User: What surface does this 79-residue minibinder cover on its target, a bacterial GNAT family N-acetyltransferase?

Target: MILNGGINVVKRSIEMCLFEEEDIKTVQEWFNDHEIQNRLEGMLPLMEWFNNIKENTQYFVWLTLECNQPVGIVMVEIEDDCTGSIALAVKPSLRNKGYGRLIIEKTMLLPDMQSIKRWYAGIEEDNVACLKCFESVGFALQHTQPDKHGFYLLIR

Starting binder: MLSNEEAIKLLKEKYGFTDEDFEELNKATKADIHILKQYFSKKYGVYSLKRAVVDDGNEIYVKVELEFSDGDKVTIELR

Modelled complex:
């Protein structure tokens, strides 16, 4: 944190670490949270999920850290046409502190992600915090209404 | 390797895919797939979804490759 005059300037950085097997127990703890369960239960069981994603060369997962403390997880699937689907979760106790924005921005700057020409996110209509977060980094709603499954499509 | 009929049966019986799901996959645009990834992830535990239109000289059909968090990898063809 850097303070400058009478204005509080908050400067944060996060580290992007490729997701490893040892990180499963950290992320598993986040599934005690109802929001995480509601949004991400399809990732369970995490050990099976990890074993499958590590064999997929177009699917990337990072654990994100600030000062060596886990703050979130981000997943990107790259298509052959150079488009990318992105999804993330912030550690439940750290919600609404700007980490979502930082994670998305840092992900898009990663060298391995520079081949992506267009980014997509599918976000549930009731996930207002996530919608605002993606819009803050330049994603735009494709349609003003969610689809028949209750998802908005955001594009950058 | 499963036949197309066996693969469709697996998706219906193990995961609960509906005829509407197959219709959506068959008619999906490139953009639609990114929503379906999230929807199928939540509903069925799909972490990877790839769709391509295939023209093999005799017919045109849609090939869909699905990878599930529980380890199944399924390919189907839709016409």
């Amino acid at each position: 944190m850097i303070l400058n005059g009478g204005i509080n300037v908050v400067k944060r950085s996060i580290e992007m670490c490729l997701f490893e097997e040892e990180d499963i127990k950290t992320v598993q703890e986040w599934f005690n949270d109802h929001e995480i369960q509601n949004r991400l239960e399809g990732m369970l069981p995490l050990m099976e999920w990890f074993n499958n994603i590590k064999e997929n060369t177009q699917y990337f997962v990072w654990l994100t850290l600030e000062c060596n403390q886990p703050v979130g997880i981000v997943m990107v699937e790259i298509e052959d046409d150079c488009t990318g689907s992105i999804a993330l979760a912030v550690k439940p106790s750290l919600r609404n502190k700007g980490y979502g924005r930082l994670i998305i921005e840092k992900t898009m700057l990663l060298p391995d992600m520079q081949s992506i020409k267009r980014w997509y996110a599918g976000i549930e209509e009731d996930n207002v915090a996530c919608l605002k977060c993606f819009e803050s980094v330049g994603f735009a709603l494709q349609h003003t209404q969610p689809d028949k499954h209750g998802f908005y499509l955001l594009i950058r | 390797m499963l036949s197309n009929e066996e693969a469709i049966k697996l998706l219906k019986e193990k995961y609960g895919f509906t005829d509407e799901d197959f219709e959506e996959l068959n008619k999906a645009t490139k953009a639609d797939i990114h929503i379906l990834k999230q929807y199928f992830s939540k509903k069925y535990g799909v972490y990877s979804l790839k769709r391509a239109v295939v023209d093999d000289g005799n017919e045109i059909y849609v090939k869909v490759e699905l990878e599930f968090s529980d380890g199944d990898k399924v390919t189907i063809e839709l016409r």

Expert: It covers a sheet bearing acidic Glu77 and Glu79 and hydrophobic Tyr120, Phe151 and Leu153, a helical patch around Met43 and Trp49, and a loop carrying Lys148 and His149. The binder meets these mainly with its third helix and first strand. All structures and binding effects here are computed, not measured. Each candidate mutates the reference, the best binder so far.

User: Binder Tyr47 lies against the target's Trp49, Asn52, Ile53 and Tyr59 and hydrogen-bonds to the Asn52 backbone. What does Y47M do to affinity?

Expert: It reduces predicted affinity. Methionine keeps those neighbours but cannot make the hydrogen bond, so the hydroxyl, and perhaps the ring, seems to matter.

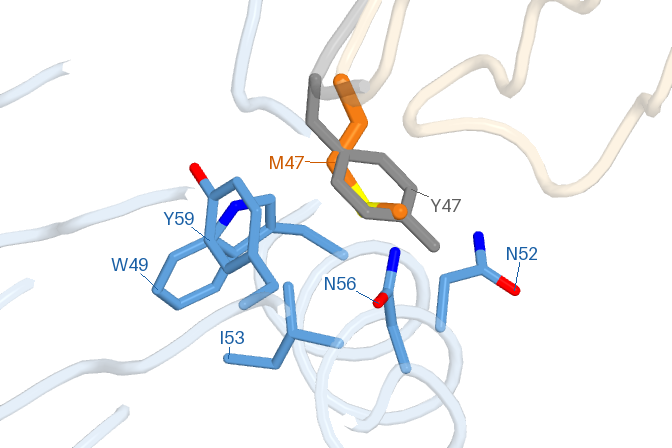
Y47M, with the old side chain gray, the new one orange, and target Trp49, Asn52, Ile53 and Tyr59 blue. Dashes in these pictures mark polar contacts in a single prediction; the text counts only contacts that most of the models share.

User: Binder Ala31 grazes target Tyr120 and Leu153, while binder Ser69 touches target Met43 and hydrogen-bonds with Gly42, Trp49 and Asn52. True or false: A31G with S69Q changes binding very little.

Expert: False; predicted binding deteriorates. No reliable pose emerges. Glycine may loosen the helix, or glutamine may crowd the serine's site.

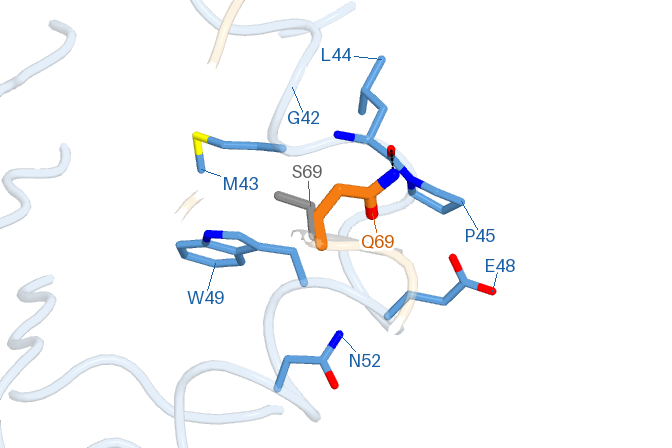
S69Q near target Gly42, Met43, Trp49 and Asn52.

User: Binder Ser48 hydrogen-bonds to target Glu77. What's the likely effect of S48K?

Expert: A large predicted loss. The binder can no longer be placed with confidence. Lysine complements glutamate in charge, but is probably too long for this spot.

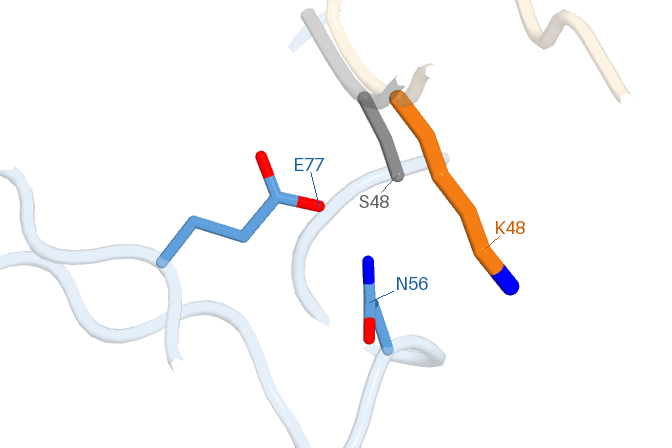
S48K beside target Asn56 and Glu77.

User: Binder Ser41 only brushes target Gly42. What does S41E do to affinity?

Expert: It sharply reduces modelled affinity. The pose becomes uncertain, though one possibility is that glutamate sheds water here without finding a partner for its charge.

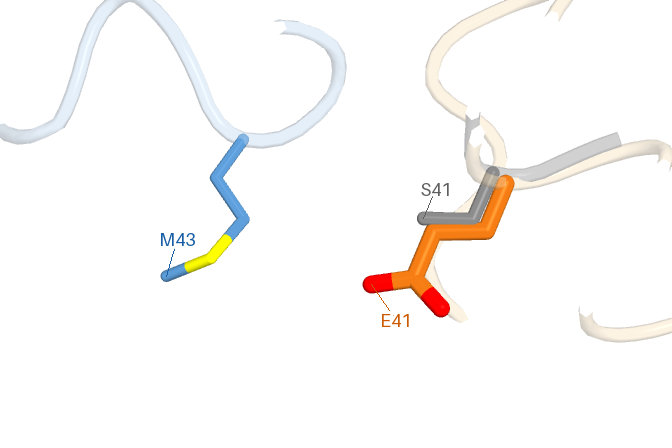
S41E laid onto the reference pose, near target Met43.

User: Binder Glu20 has no lasting target contact, and binder Glu67 just reaches target Asn56. True or false: E20Y with E67T makes little difference.

Expert: False; computed binding deteriorates greatly. There is no dependable pose, and such sparse starting contacts explain neither the loss nor which mutation causes it.

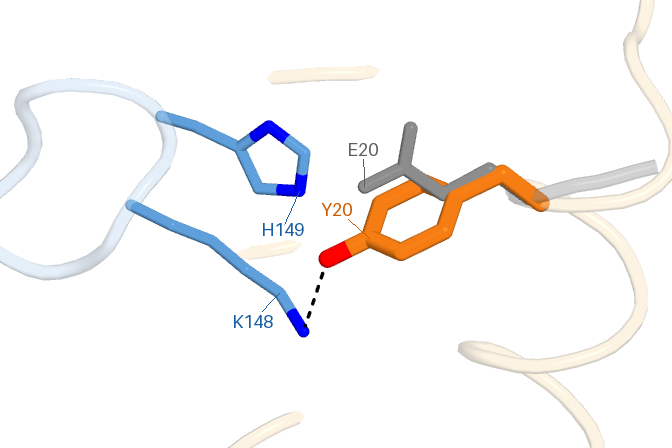
E20Y near target Lys148 and His149.

User: Asp70, in a binder loop, skims target Glu48 and Asn52. What's the likely effect of D70A?

Expert: A large predicted gain, making this candidate the reference. Alanine touches the same pair just as lightly. Binder Lys42 adds a hydrogen bond to target Asn38, and binder Phe68 loses one to target Asn52. The benefit plausibly comes from removing a negative charge near target Glu48.

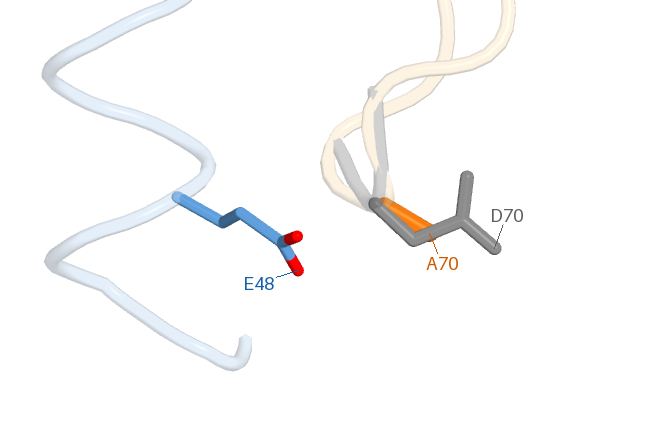
D70A beside target Glu48.

User: Binder Ala31 sits at the edge of target Tyr120 and Leu153. What does A31W do to affinity?

Expert: It leaves predicted affinity about the same, so alanine stays. Tryptophan rests on target Tyr120 and Ile155, but binder Lys30 loses its salt bridge to target Asp81, and binder His34 its hydrogen bond to target Ser85. These changes may cancel.

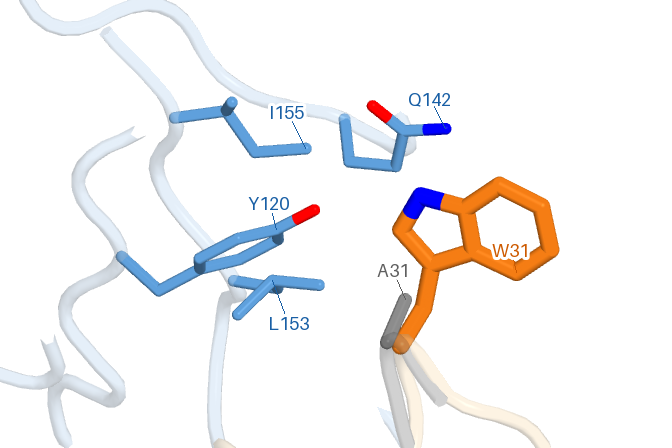
A31W among target Tyr120, Leu153 and Ile155.

User: Back to binder Ser48 and its hydrogen bond with target Glu77. True or false: S48M hardly alters binding.

Expert: False; modelled binding weakens. Methionine lies against target Asn56 and Glu77 but gives up the side-chain hydrogen bond. Together with the lysine result, this suggests a site suited to a small hydroxyl.

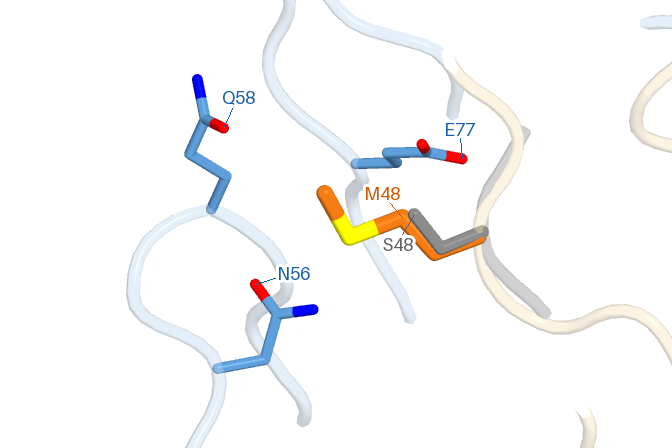
S48M with target Asn56, Gln58 and Glu77.

User: Binder Tyr47 occupies the target's Trp49 patch, and binder Lys50 bridges to target Glu77 and Glu79 and bonds to the Ile78 backbone. What's the likely effect of Y47M with K50S?

Expert: A large loss in computed binding. Methionine again lacks tyrosine's hydrogen bond, and serine makes no stable contact. The drop exceeds that of Y47M alone on the earlier reference, suggesting that lysine's reach to the acidic strand counts.

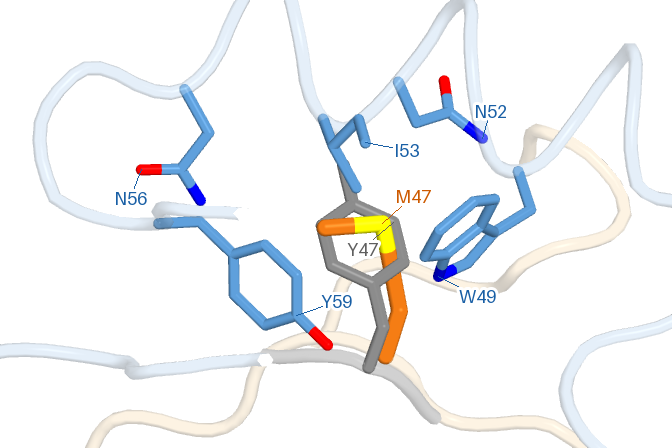
Y47M amid target Trp49, Asn52, Ile53 and Tyr59.

User: Binder Glu24 lies along target Lys148 and His149, with a salt bridge and a hydrogen bond respectively. Binder Leu49 grazes target Glu77 and Glu79. What do E24D and L49A do to affinity?

Expert: They leave it essentially unchanged in the prediction, and neither is kept. The shorter aspartate retains only the salt bridge, while binder Glu20 settles against target Lys148, perhaps compensating. Alanine stays as peripheral as leucine.

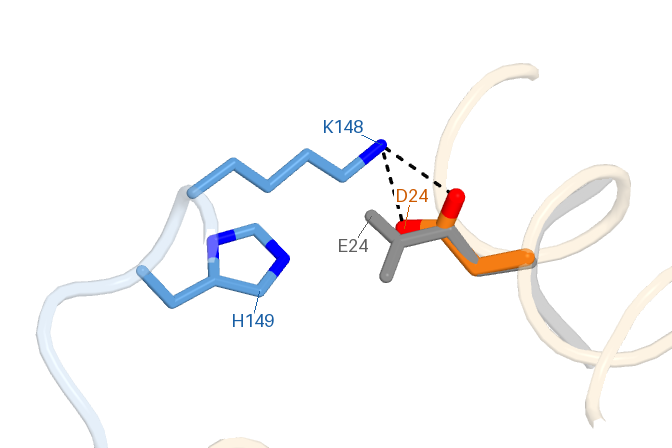
E24D beside target Lys148 and His149.

User: Binder Lys50 engages target Glu77, Glu79 and the Ile78 backbone. True or false: compared with the reference, K50R changes binding very little.

Expert: False; predicted binding declines. Arginine keeps the Glu77 bridge and hydrogen-bonds to target Gln58, but lets go of Glu79 and Ile78. Its broad, flat tip may fit less well despite the equal charge.

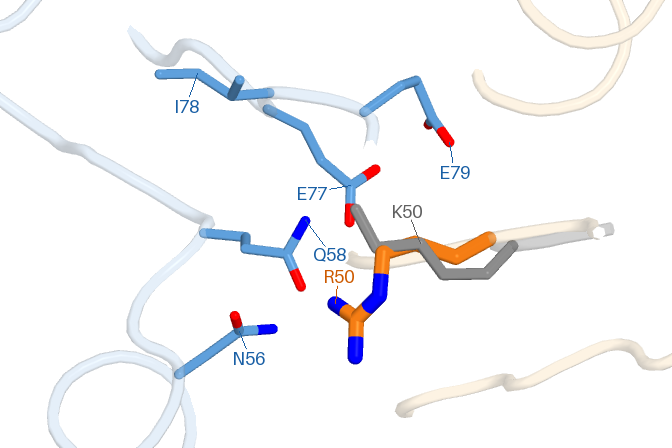
K50R with target Gln58, Glu77, Ile78 and Glu79.

User: Binder Glu24 holds target Lys148 and His149, and binder Ile35 nestles against target Asp147, Phe151 and Leu153. What's the likely effect of E24Q with I35V?

Expert: A steep predicted loss. The binder adopts a different pose, in which neither new residue holds on to the target. Removing a charge and a methyl group together may undermine the grip on this region, but their shares are unknown.

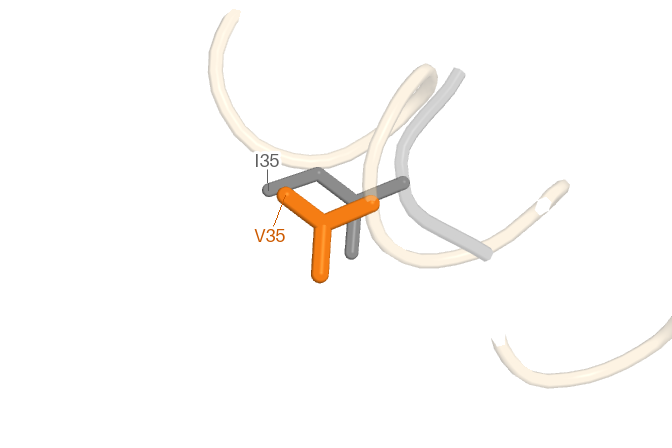
I35V, with the old binder laid onto the new pose and no target residue close enough to draw.

User: What does I35W alone do to affinity, given that isoleucine's contacts with target Asp147, Phe151 and Leu153?

Expert: It greatly reduces expected affinity. Tryptophan keeps those partners, adds target His143 and Pro146, and hydrogen-bonds to the Phe151 backbone. The contacts don't explain the loss, though accommodating so large a ring may cause strain.

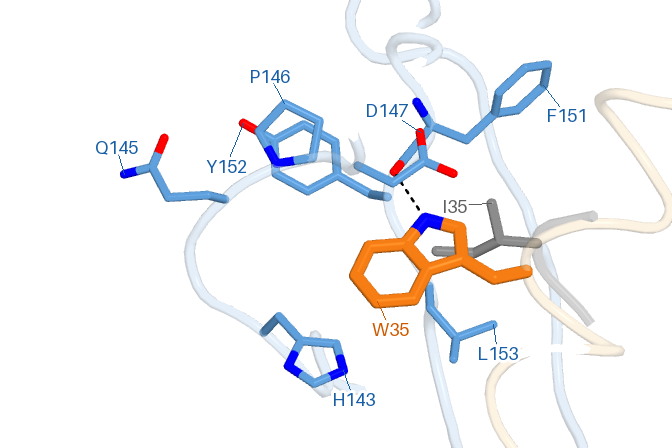
I35W among target His143, Pro146, Asp147, Phe151 and Leu153.

User: Binder Tyr39 leans on target His149 and Phe151, and binder Ala70 brushes target Glu48 and Asn52. True or false: Y39E with A70L has little effect.

Expert: False; modelled binding falls steeply. Glutamate keeps tyrosine's neighbours but sits near the like charge of target Asp147. Leucine adds only glancing contacts, and binder Lys42 loses its hydrogen bonds to target Asn38. Repulsion and the missing ring are plausible causes, although leucine may contribute.

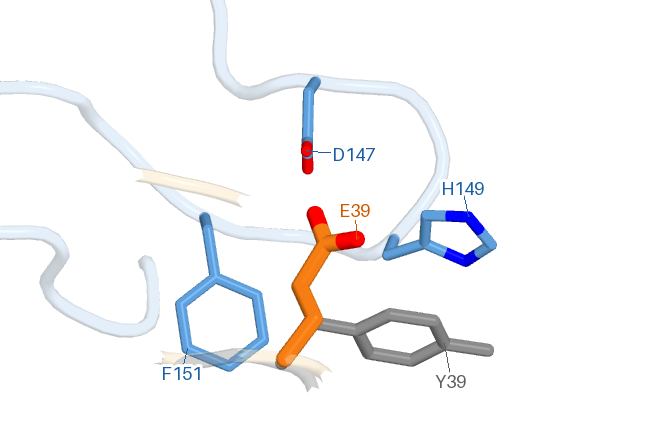
Y39E near target Asp147, His149 and Phe151.

User: In the reference, binder Glu67 hydrogen-bonds to target Asn56. What's the likely effect of E67K?

Expert: A gain in predicted binding, and this candidate becomes the reference. Lysine scarcely reaches Asn56, and binder Lys73 loses a salt bridge to target Glu55, so direct contacts don't account for it. A less negative binder may suit this acidic surface, although E67T also removes the charge and fares poorly alongside E20Y.

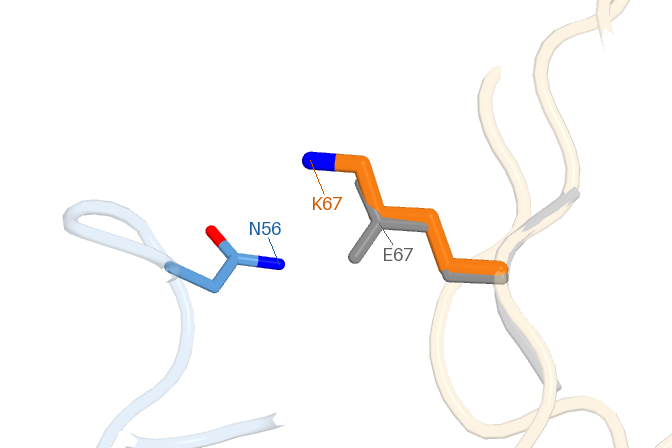
E67K beside target Asn56.

User: Binder His34 now rests on target Tyr120, and binder Ser41 skims target Gly42. What do H34E and S41F do to affinity?

Expert: They raise predicted affinity, and both join the reference. Phenylalanine covers target Leu40, Gly42 and Met43. Glutamate keeps the Tyr120 contact and hydrogen-bonds to target Ser85, despite nearby Glu79. Binder Lys30 gains target Thr83 and Tyr120, while binder Lys50 loses its salt bridges. Hydrophobic burial at position 41 would also fit the S41E result, but neither mutation is tested alone.

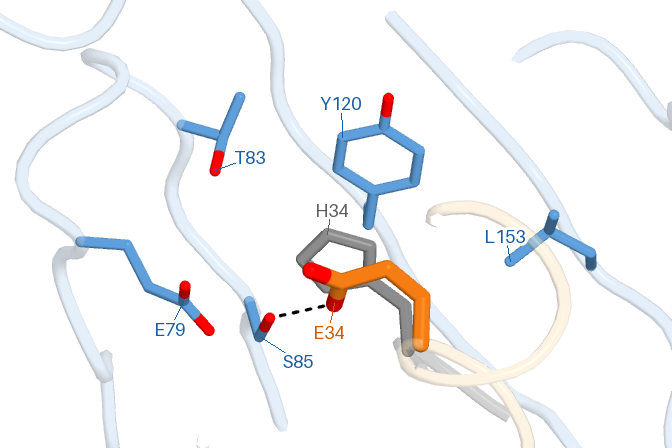
H34E with target Glu79, Thr83, Ser85 and Tyr120.

User: Binder Glu34 contacts target Ser85 and Tyr120, and binder Gln38 lies over target Gly122 and Phe151. True or false: E34H with Q38E leaves binding much as it is.

Expert: False; computed binding worsens. Both keep those partners, and binder Lys50 regains its salt bridges, but binder Lys30 leaves target Thr83 and Tyr120. The cost could come from that shift or from placing a charge against target Phe151.

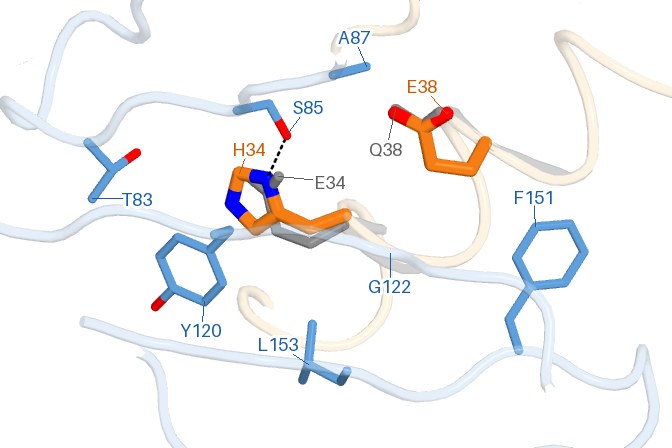
E34H and Q38E near target Ser85, Tyr120, Gly122 and Phe151.

User: Binder Gln38 covers target Gly122 and Phe151, while binder Lys42 bonds to target Asn38 and pairs with Glu124, close to Arg39. What's the likely effect of Q38V with K42G?

Expert: No real change is predicted, so the reference stands. Valine preserves the packing, and glycine loses lysine's contacts. Repulsion from target Arg39 may offset what lysine offers, or valine may make up the difference.

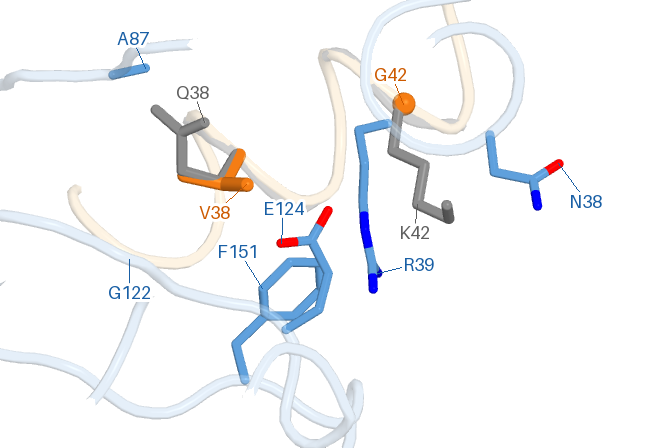
Q38V and K42G with target Asn38, Arg39, Gly122, Glu124 and Phe151.

User: Binder Leu36 grazes target His149, and binder Ser69 sits against target Met43 and Trp49, bonding to the Gly42 and Trp49 backbones. What do L36F and S69D do to affinity?

Expert: They lower predicted affinity. Phenylalanine presses on His149, while aspartate trades serine's hydrogen bonds for others to target Met43 and Asn52, and binder Tyr47 leaves target Trp49. The loop site may prefer a small neutral residue, though both of its replacements come with a second mutation.

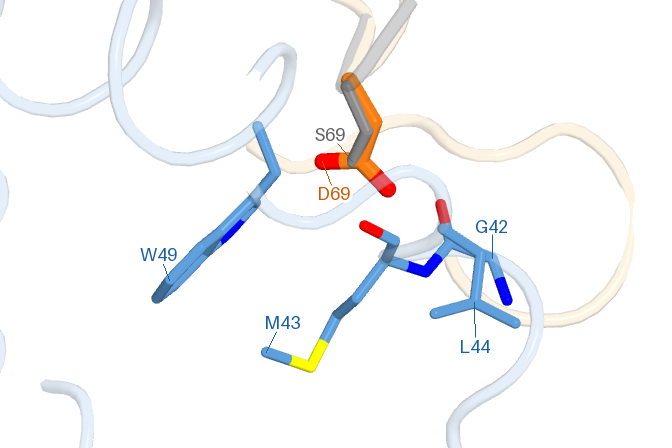
S69D beside target Gly42, Met43, Leu44 and Trp49.

User: Which design comes out best overall?

Expert: The one carrying H34E, S41F, E67K and D70A. Its predicted binding is far better than the starting binder's, and its interface is modelled with confidence.

Final binder: MLSNEEAIKLLKEKYGFTDEDFEELNKATKADIEILKQYFFKKYGVYSLKRAVVDDGNEIYVKVELKFSAGDKVTIELR

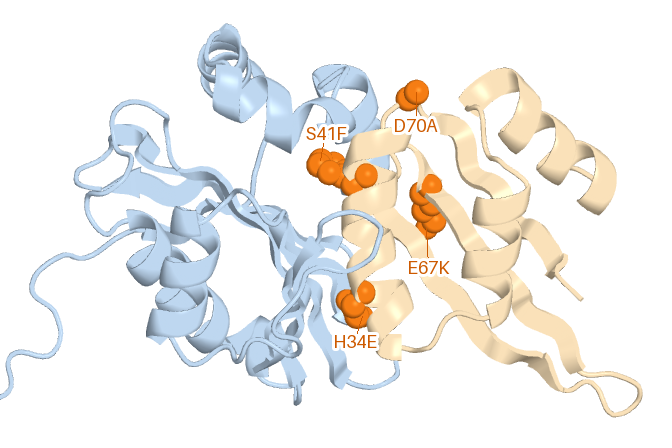
The whole final complex, with the target pale blue, the binder pale orange and side chains that differ from the start as orange spheres.

User: What does this target want from a binder?

Expert: On the binder's third helix, the predictions favor a medium-sized hydrophobic Ile35 against target Phe151 and Leu153. On evidence from paired mutations, they also favor aromatic Tyr39, an uncharged residue at 38, and Phe41 over target Leu40 and Met43 together with Glu34 by target Ser85.

On the first strand, they favor Tyr47 for its ring and hydroxyl, small Ser48 facing target Glu77, and lysine over arginine at 50. Elsewhere on the binder, they lean toward an acid at 24 for target Lys148, lysine at 67, serine at 69 and, most strongly, alanine in place of aspartate at 70.

They argue against acids at binder positions 41 and 70, and probably 39, against long side chains at 48, and against tryptophan at 35. Extra contacts alone are a poor guide here: the largest predicted gain comes from removing a charge that hardly touches the target.